# Shaping a minibinder against Neuritin-A

The target is Neuritin-A from Xenopus laevis: TGKCDAVFKGLSDCMLTLGDKVANYPQDLEEKKNLDTICSYWDDFHVCTVTALADCQEGAADIWEKLKRQSKNLNIQGSLFELCPGS

The starting binder is: QTVEELAEKVEEKAEEMKENGENPEKAKVMEKMVPIVKKQEKKAKKKGNKIVKILLIHILQFLLLL

A model of the two together, with the target as the first chain:
């Protein structure tokens, strides 16, 4: 009963918003600009998910902590948690 | 793991969820996000955009954690 089924609708909105930004991403930007843009998308997504999960027992912090740990295991490809400010 | 490998896992999970009737909103998001990710990965690979590729991996990993 602690499951957060209603939260998936809010999360799906966050995911689809990020997907739309990614689909329209201008891939010809300079590398510095690429990082700034991608970090902006990631930060907006983070804020969106925290808002969507505010009332969920599992909480955004748990999902984000798991993701951060997984990204460290793939660090040879890079991690937004290390590359983006405020992580 | 590559974007392709993670995208396959997401597709498989979405199909399982549809068959089991679990989390239909999550399955819908997975089905919509995978084609976007695959298309953008192809573009990022052509252009050498490592940062975009990293973002795509994070998106897929987030989907699998939900």
């Amino acid at each position: 009963t602690g499951k957060c089924d209603a939260v998936f609708k809010g999360l799906s909105d966050c995911m689809l918003t990020l997907g739309d930004k990614v689909a329209n991403y201008p891939q010809d930007l300079e590398e510095k600009k690429n990082l700034d843009t991608i970090c902006s998308y990631w930060d907006d997504f983070h804020v969106c998910t925290v808002t969507a999960l505010a009332d969920c027992q599992e909480g955004a912090a748990d999902i984000w902590e798991k993701l951060k740990r997984q990204s460290k295991n793939l660090n040879i490809q890079g991690s937004l948690f290390e590359l983006c400010p405020g992580s | 793991q590559t974007v392709e490998e993670l995208a396959e896992k997401v597709e498989e999970k979405a199909e399982e969820m549809k068959e089991n009737g679990e989390n239909p909103e999550k399955a819908k998001v997975m089905e919509k996000m995978v084609p976007i990710v695959k298309k953008q990965e192809k573009k990022a690979k052509k252009k050498g955009n490592k940062i975009v590729k990293i973002l795509l991996i994070h998106i897929l990993q987030f989907l699998l954690l939900l």

All structures and outcomes here are computational predictions, and none has been checked by experiment.

## The start of helix 3 and the interface edges

The first step makes the binder substitutions K9E, I51T and V52M, which probably leave it binding slightly more tightly, as modelled. At the start of helix 3, the smaller T51 keeps target I38 but lets go of target L35, while M52 lies against target Y25 and I38, as valine did. Position 9, in helix 1, has no lasting target contact either way. No single substitution can take the credit, and all three enter the parent sequence.

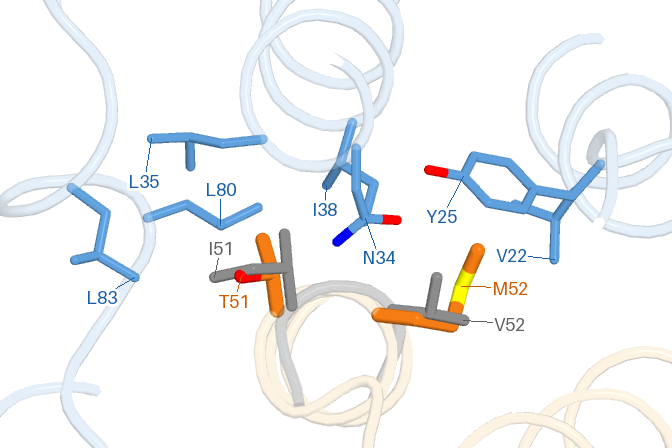
I51T and V52M near target Y25, L35 and I38, with old side chains gray, new ones orange and target residues blue. These views use one predicted model apiece and draw its polar contacts as dashes; a bond that most other predictions lack is treated as absent in the text.

Now, when it comes to Q1F with T51E, predicted binding stays about where it was. The binder's previously free N-terminal residue reaches target L74, and E51 touches target L35 as well as I38. Meanwhile, binder K47 loses its salt bridge to target D28, so gains and losses may cancel. Neither substitution is kept.

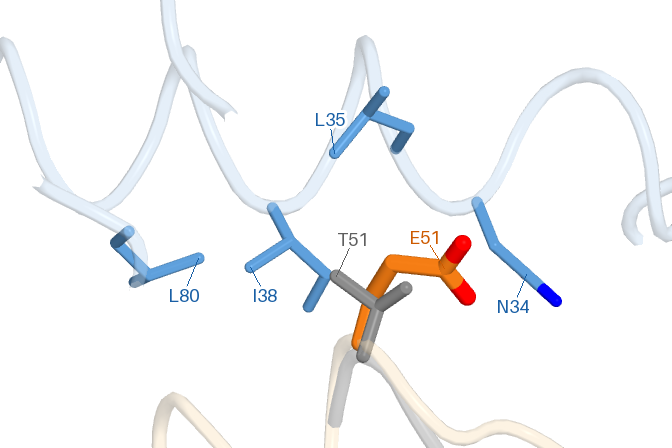
T51E beside target N34, L35 and I38.

The E25Y and T51R variant is predicted to be about as able to bind as the parent sequence, which stays unchanged. In helix 2, Y25 trades packing against target S12 for a backbone hydrogen bond to it, and rests on target K9. R51 moves from target I38 to L35. With both charges tolerated, charge at binder position 51 seems to matter little.

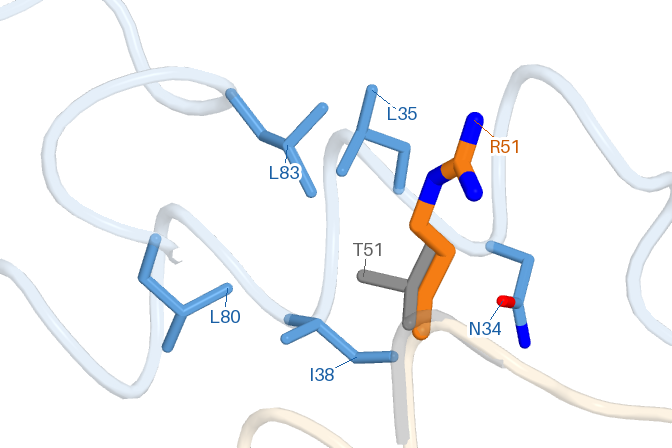
T51R beside target N34, L35 and I38.

What happens to computed binding with Q1H, M33T and L65N is that it stays put, so none is retained. H1 remains off the target. In helix 2, the shorter T33 keeps target M15 but loses target L16 and G19. Near the binder's C-terminus, N65 gives up target L67, touches target I63 and hydrogen-bonds to target Q70, perhaps offsetting the lost hydrophobic contact.

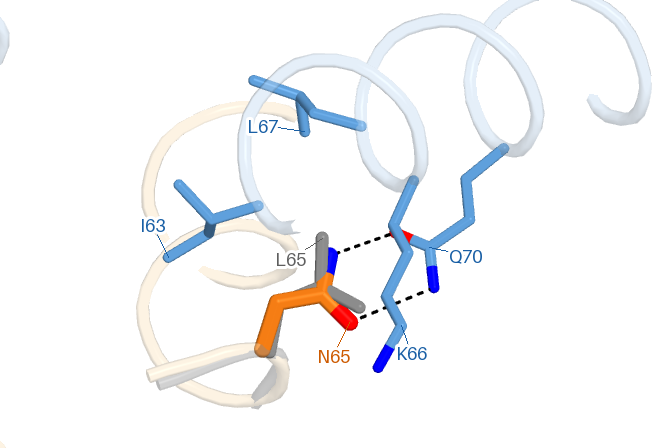
L65N among target I63, K66, L67 and Q70.

## Around target W42 and Q27

For M52F, L55V and Q61D together, the predicted result is a loss of binding relative to the parent sequence, and the set is dropped. F52 adds target V22 and Q27, and D61 hydrogen-bonds to target Q70. However, L55 spanned target I38, W42 and L80, and valine reaches only the last. Underfilling that hydrophobic patch is a plausible cause, although this step does not isolate it.

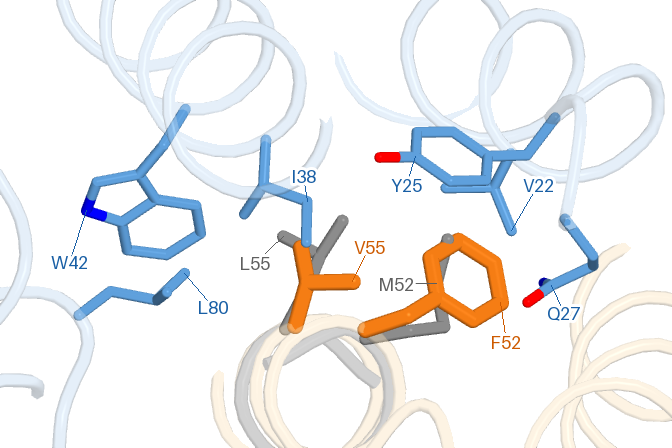
M52F and L55V with target Y25, I38, W42 and L80.

K43N alone is expected to leave the binder holding on about as tightly. This helix 2 position goes from grazing target Q27 to resting against it, while the salt bridge from binder K47 to target D28 disappears. Rearranging this polar edge apparently buys little, and K43 stays.

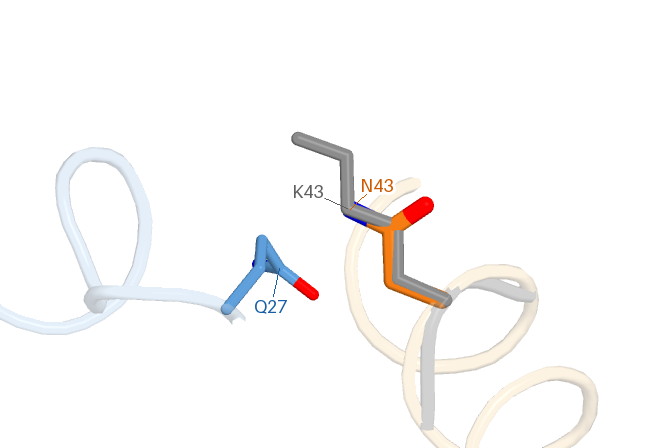
K43N next to target Q27.

When it comes to L55F with L60H, modelled binding gets worse. F55 keeps leucine's partners and adds target L18, V22 and Y41, but binder H58 loses its hydrogen bond to the backbone of target L80. Position 60 holds no consistent target contact before or after. The larger ring might crowd the site, or histidine might disturb the binder's own packing. The pair is discarded.

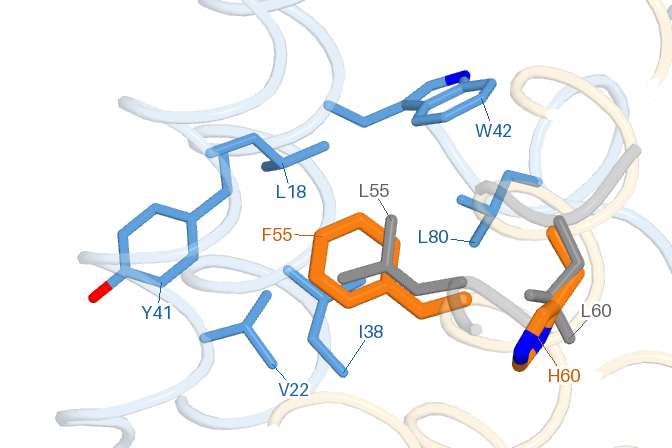
L55F and L60H, with target L18, V22, Y41 and W42.

## Target G78 to L80 and the helix around M15

The Q40L and I54Q variant is computed to be about equally able to bind, and is not carried forward. In helix 2, L40 still touches target V22, but its side chain cannot make glutamine's hydrogen bonds to the backbone of target V22 and A23. Q54 covers target G78, S79 and L80 just as isoleucine did, suggesting that this spot accepts a polar residue.

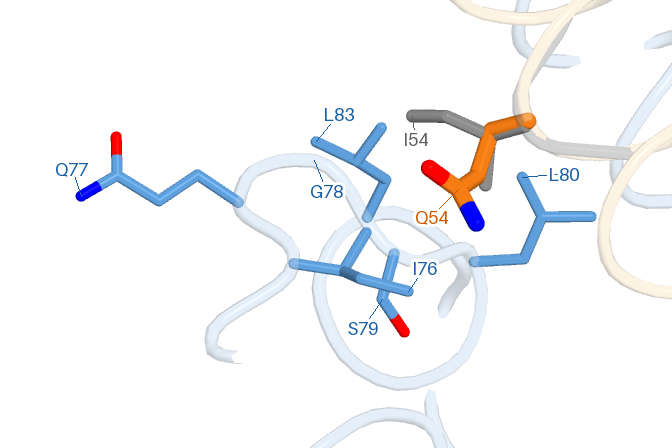
I54Q along target G78, S79 and L80.

With V29W and I54S, predicted binding stays put, as does the parent sequence. W29, in helix 2, keeps target S12 and M15 and hydrogen-bonds to that serine, but loses target L16. The small S54 retains target L80 and hydrogen-bonds to the backbone of target G78. Binder H58 loses its bond to target L80, so this may be an even exchange.

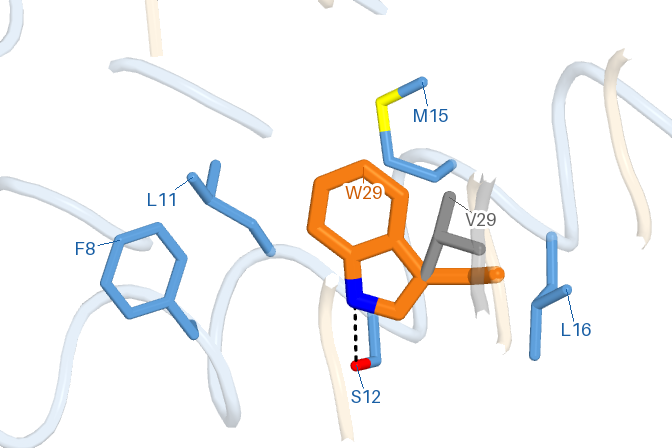
V29W facing target S12, M15 and L16.

For E25Q with L63Y, the computed result is a slight loss of binding, and both are set aside. E25 rested on target S12, whereas Q25 only brushes target K9 and S12. Y63, late in helix 3, meets target M15 as leucine did, but binder V29 loses that methionine and binder K32 loses target L16. The bulkier tyrosine may unsettle nearby packing, though either substitution could be responsible.

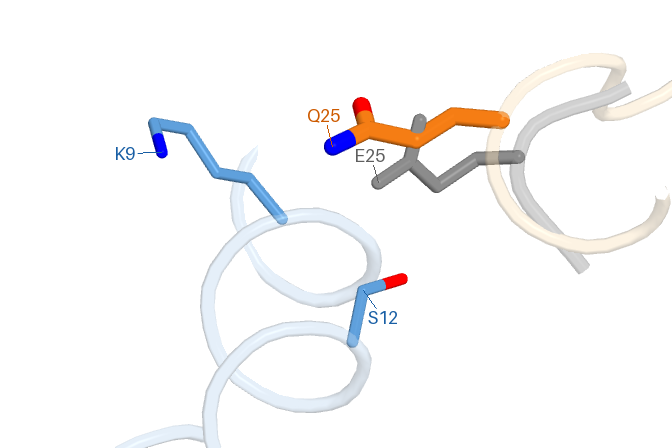
E25Q near target K9 and S12.

## The middle and end of helix 3

Probably, going by the prediction, L55F with L66H leaves the binder attached just as tightly. F55 again adds target L18, V22 and Y41, and the terminal H66 settles against target F8, L11 and I63, which leucine only skimmed. This points to L60H as the earlier liability, unless H66 is masking a cost of F55. Neither substitution is adopted.

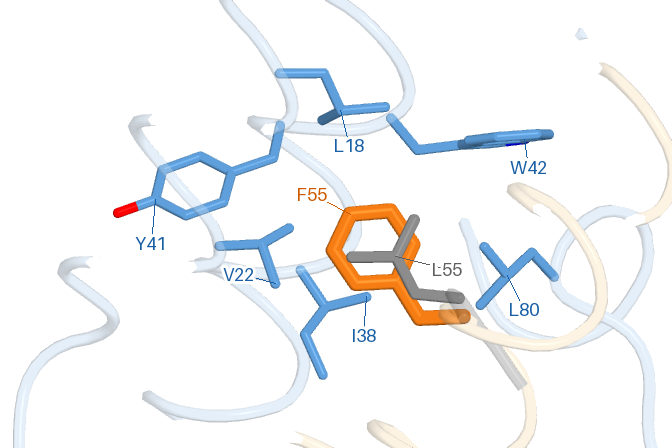
L55F among target L18, V22, I38, Y41, W42 and L80.

As for I54S with H58V, predicted binding gets slightly worse, so the parent sequence stands. S54 again bonds to the backbone of target G78. V58 keeps target W42 and gains target L67, but loses target S79 and L80, hydrogen bond included. Since I54S was tolerated alongside V29W, H58V is the likelier cause. That earlier variant also lacked the hydrogen bond, so histidine's packing may be what counts.

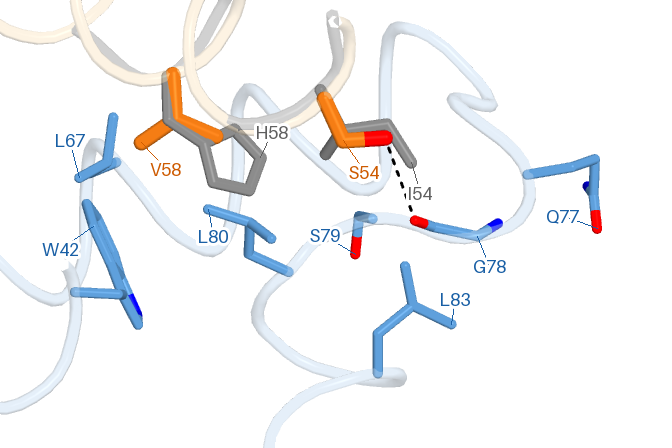
H58V and I54S with target W42, L67, G78 and L80.

## Helix 2 and the loop before it

The N23H and K26F variant is predicted to be better able to bind. In the parent sequence, neither position holds a stable target contact. Now H23, in the loop, lies against target D5 and F8, while F26, early in helix 2, covers target F8, L11 and S12. The rings plausibly bury an underused hydrophobic patch, though their shares cannot be separated. Both join the parent sequence.

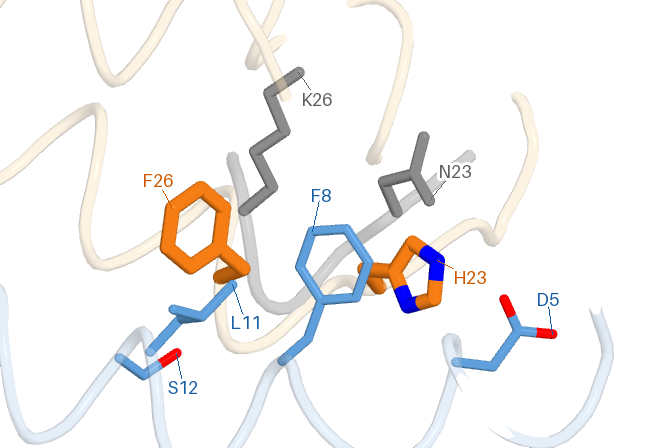
K26F and N23H against target D5, F8, L11 and S12.

What happens to modelled binding with P35K is that it goes up slightly, and the substitution is kept. Neither residue engages the target, but neighbouring binder I36 gains target G19 and V22, and binder Q40 bonds to the backbone of target A23. Proline lacks the amide hydrogen that a regular helix needs, so replacing it may let helix 2 sit better.

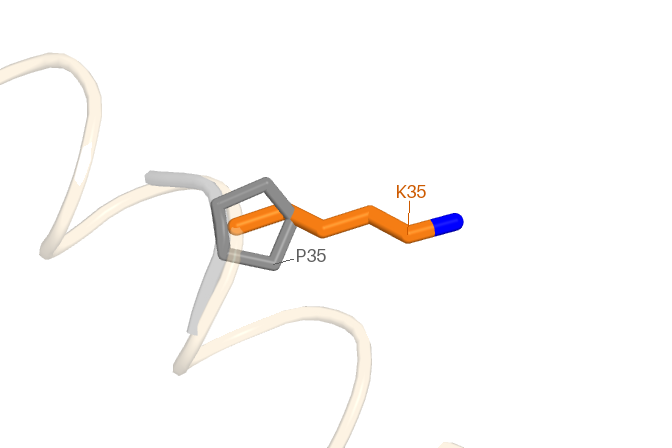
P35K on the binder, with no target residue near enough to draw.

## The target I38 and F8 patches

For T51Q, the predicted result is a slight loss of binding relative to the parent sequence. Glutamine hydrogen-bonds to target N34 and touches target L35, but leaves target I38. The compact, branched threonine may simply fit better, although losing that contact was tolerated in the variant carrying T51R. T51 stays.

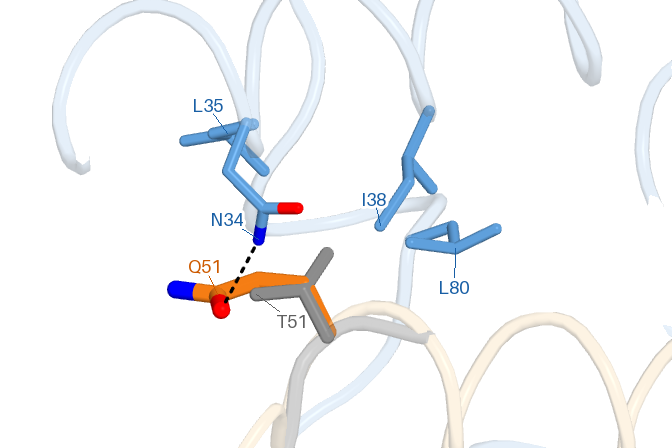
T51Q beside target N34, L35 and I38.

F26Y, I36E and M52D together are expected to leave the binder holding on less tightly. Y26 keeps the same partners as phenylalanine. E36 retains target A23 but loses target G19 and V22, and D52 exchanges target Y25 and I38 for a hydrogen bond to target N34. Carboxylates are costly to bury against nonpolar surfaces, which makes the acidic substitutions the likelier culprits. None is kept.

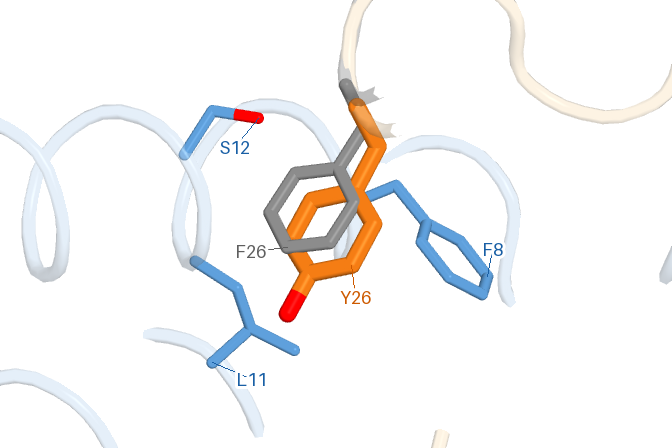
F26Y against target F8, L11 and S12.

## What this target wants from a binder

The best design carries K9E, N23H, K26F, P35K, I51T and V52M. It is predicted to bind far better than the start, with a confidently modelled interface.

Its sequence is: QTVEELAEEVEEKAEEMKENGEHPEFAKVMEKMVKIVKKQEKKAKKKGNKTMKILLIHILQFLLLL

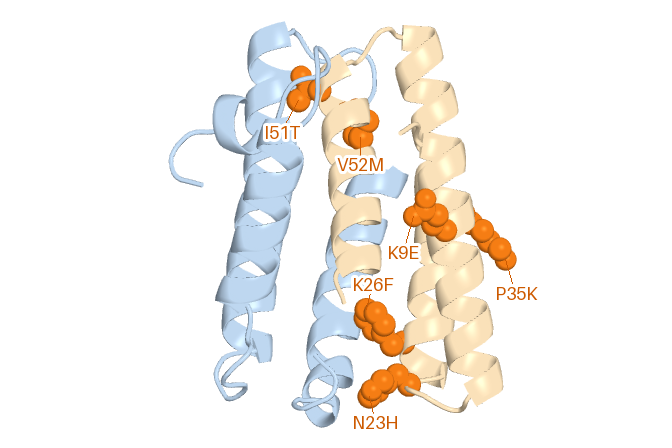
The final complex, with the target pale blue, the binder pale orange and side chains that differ from the start as orange spheres.

The predictions favor a largely hydrophobic face on binder helix 3: methionine at 52 against target Y25 and I38, leucine at 55 and histidine at 58 against target W42 and L80, and leucine at 63 on target M15. Binder F62, never varied, sits among target M15, F45, I63 and W64. They also favor rings at binder positions 23 and 26 over target F8, a nonpolar residue at 36, and threonine over glutamine at 51. Positions 54 and 65 appear to tolerate polar side chains.

The predictions argue against proline at binder position 35. Less certainly, because the substitutions came in groups, they disfavor acids at 36 and 52, valine at 55 or 58, histidine at 60 and tyrosine at 63. Extra hydrogen bonds at the edges bring no reliable predicted gain, especially when they cost hydrophobic packing.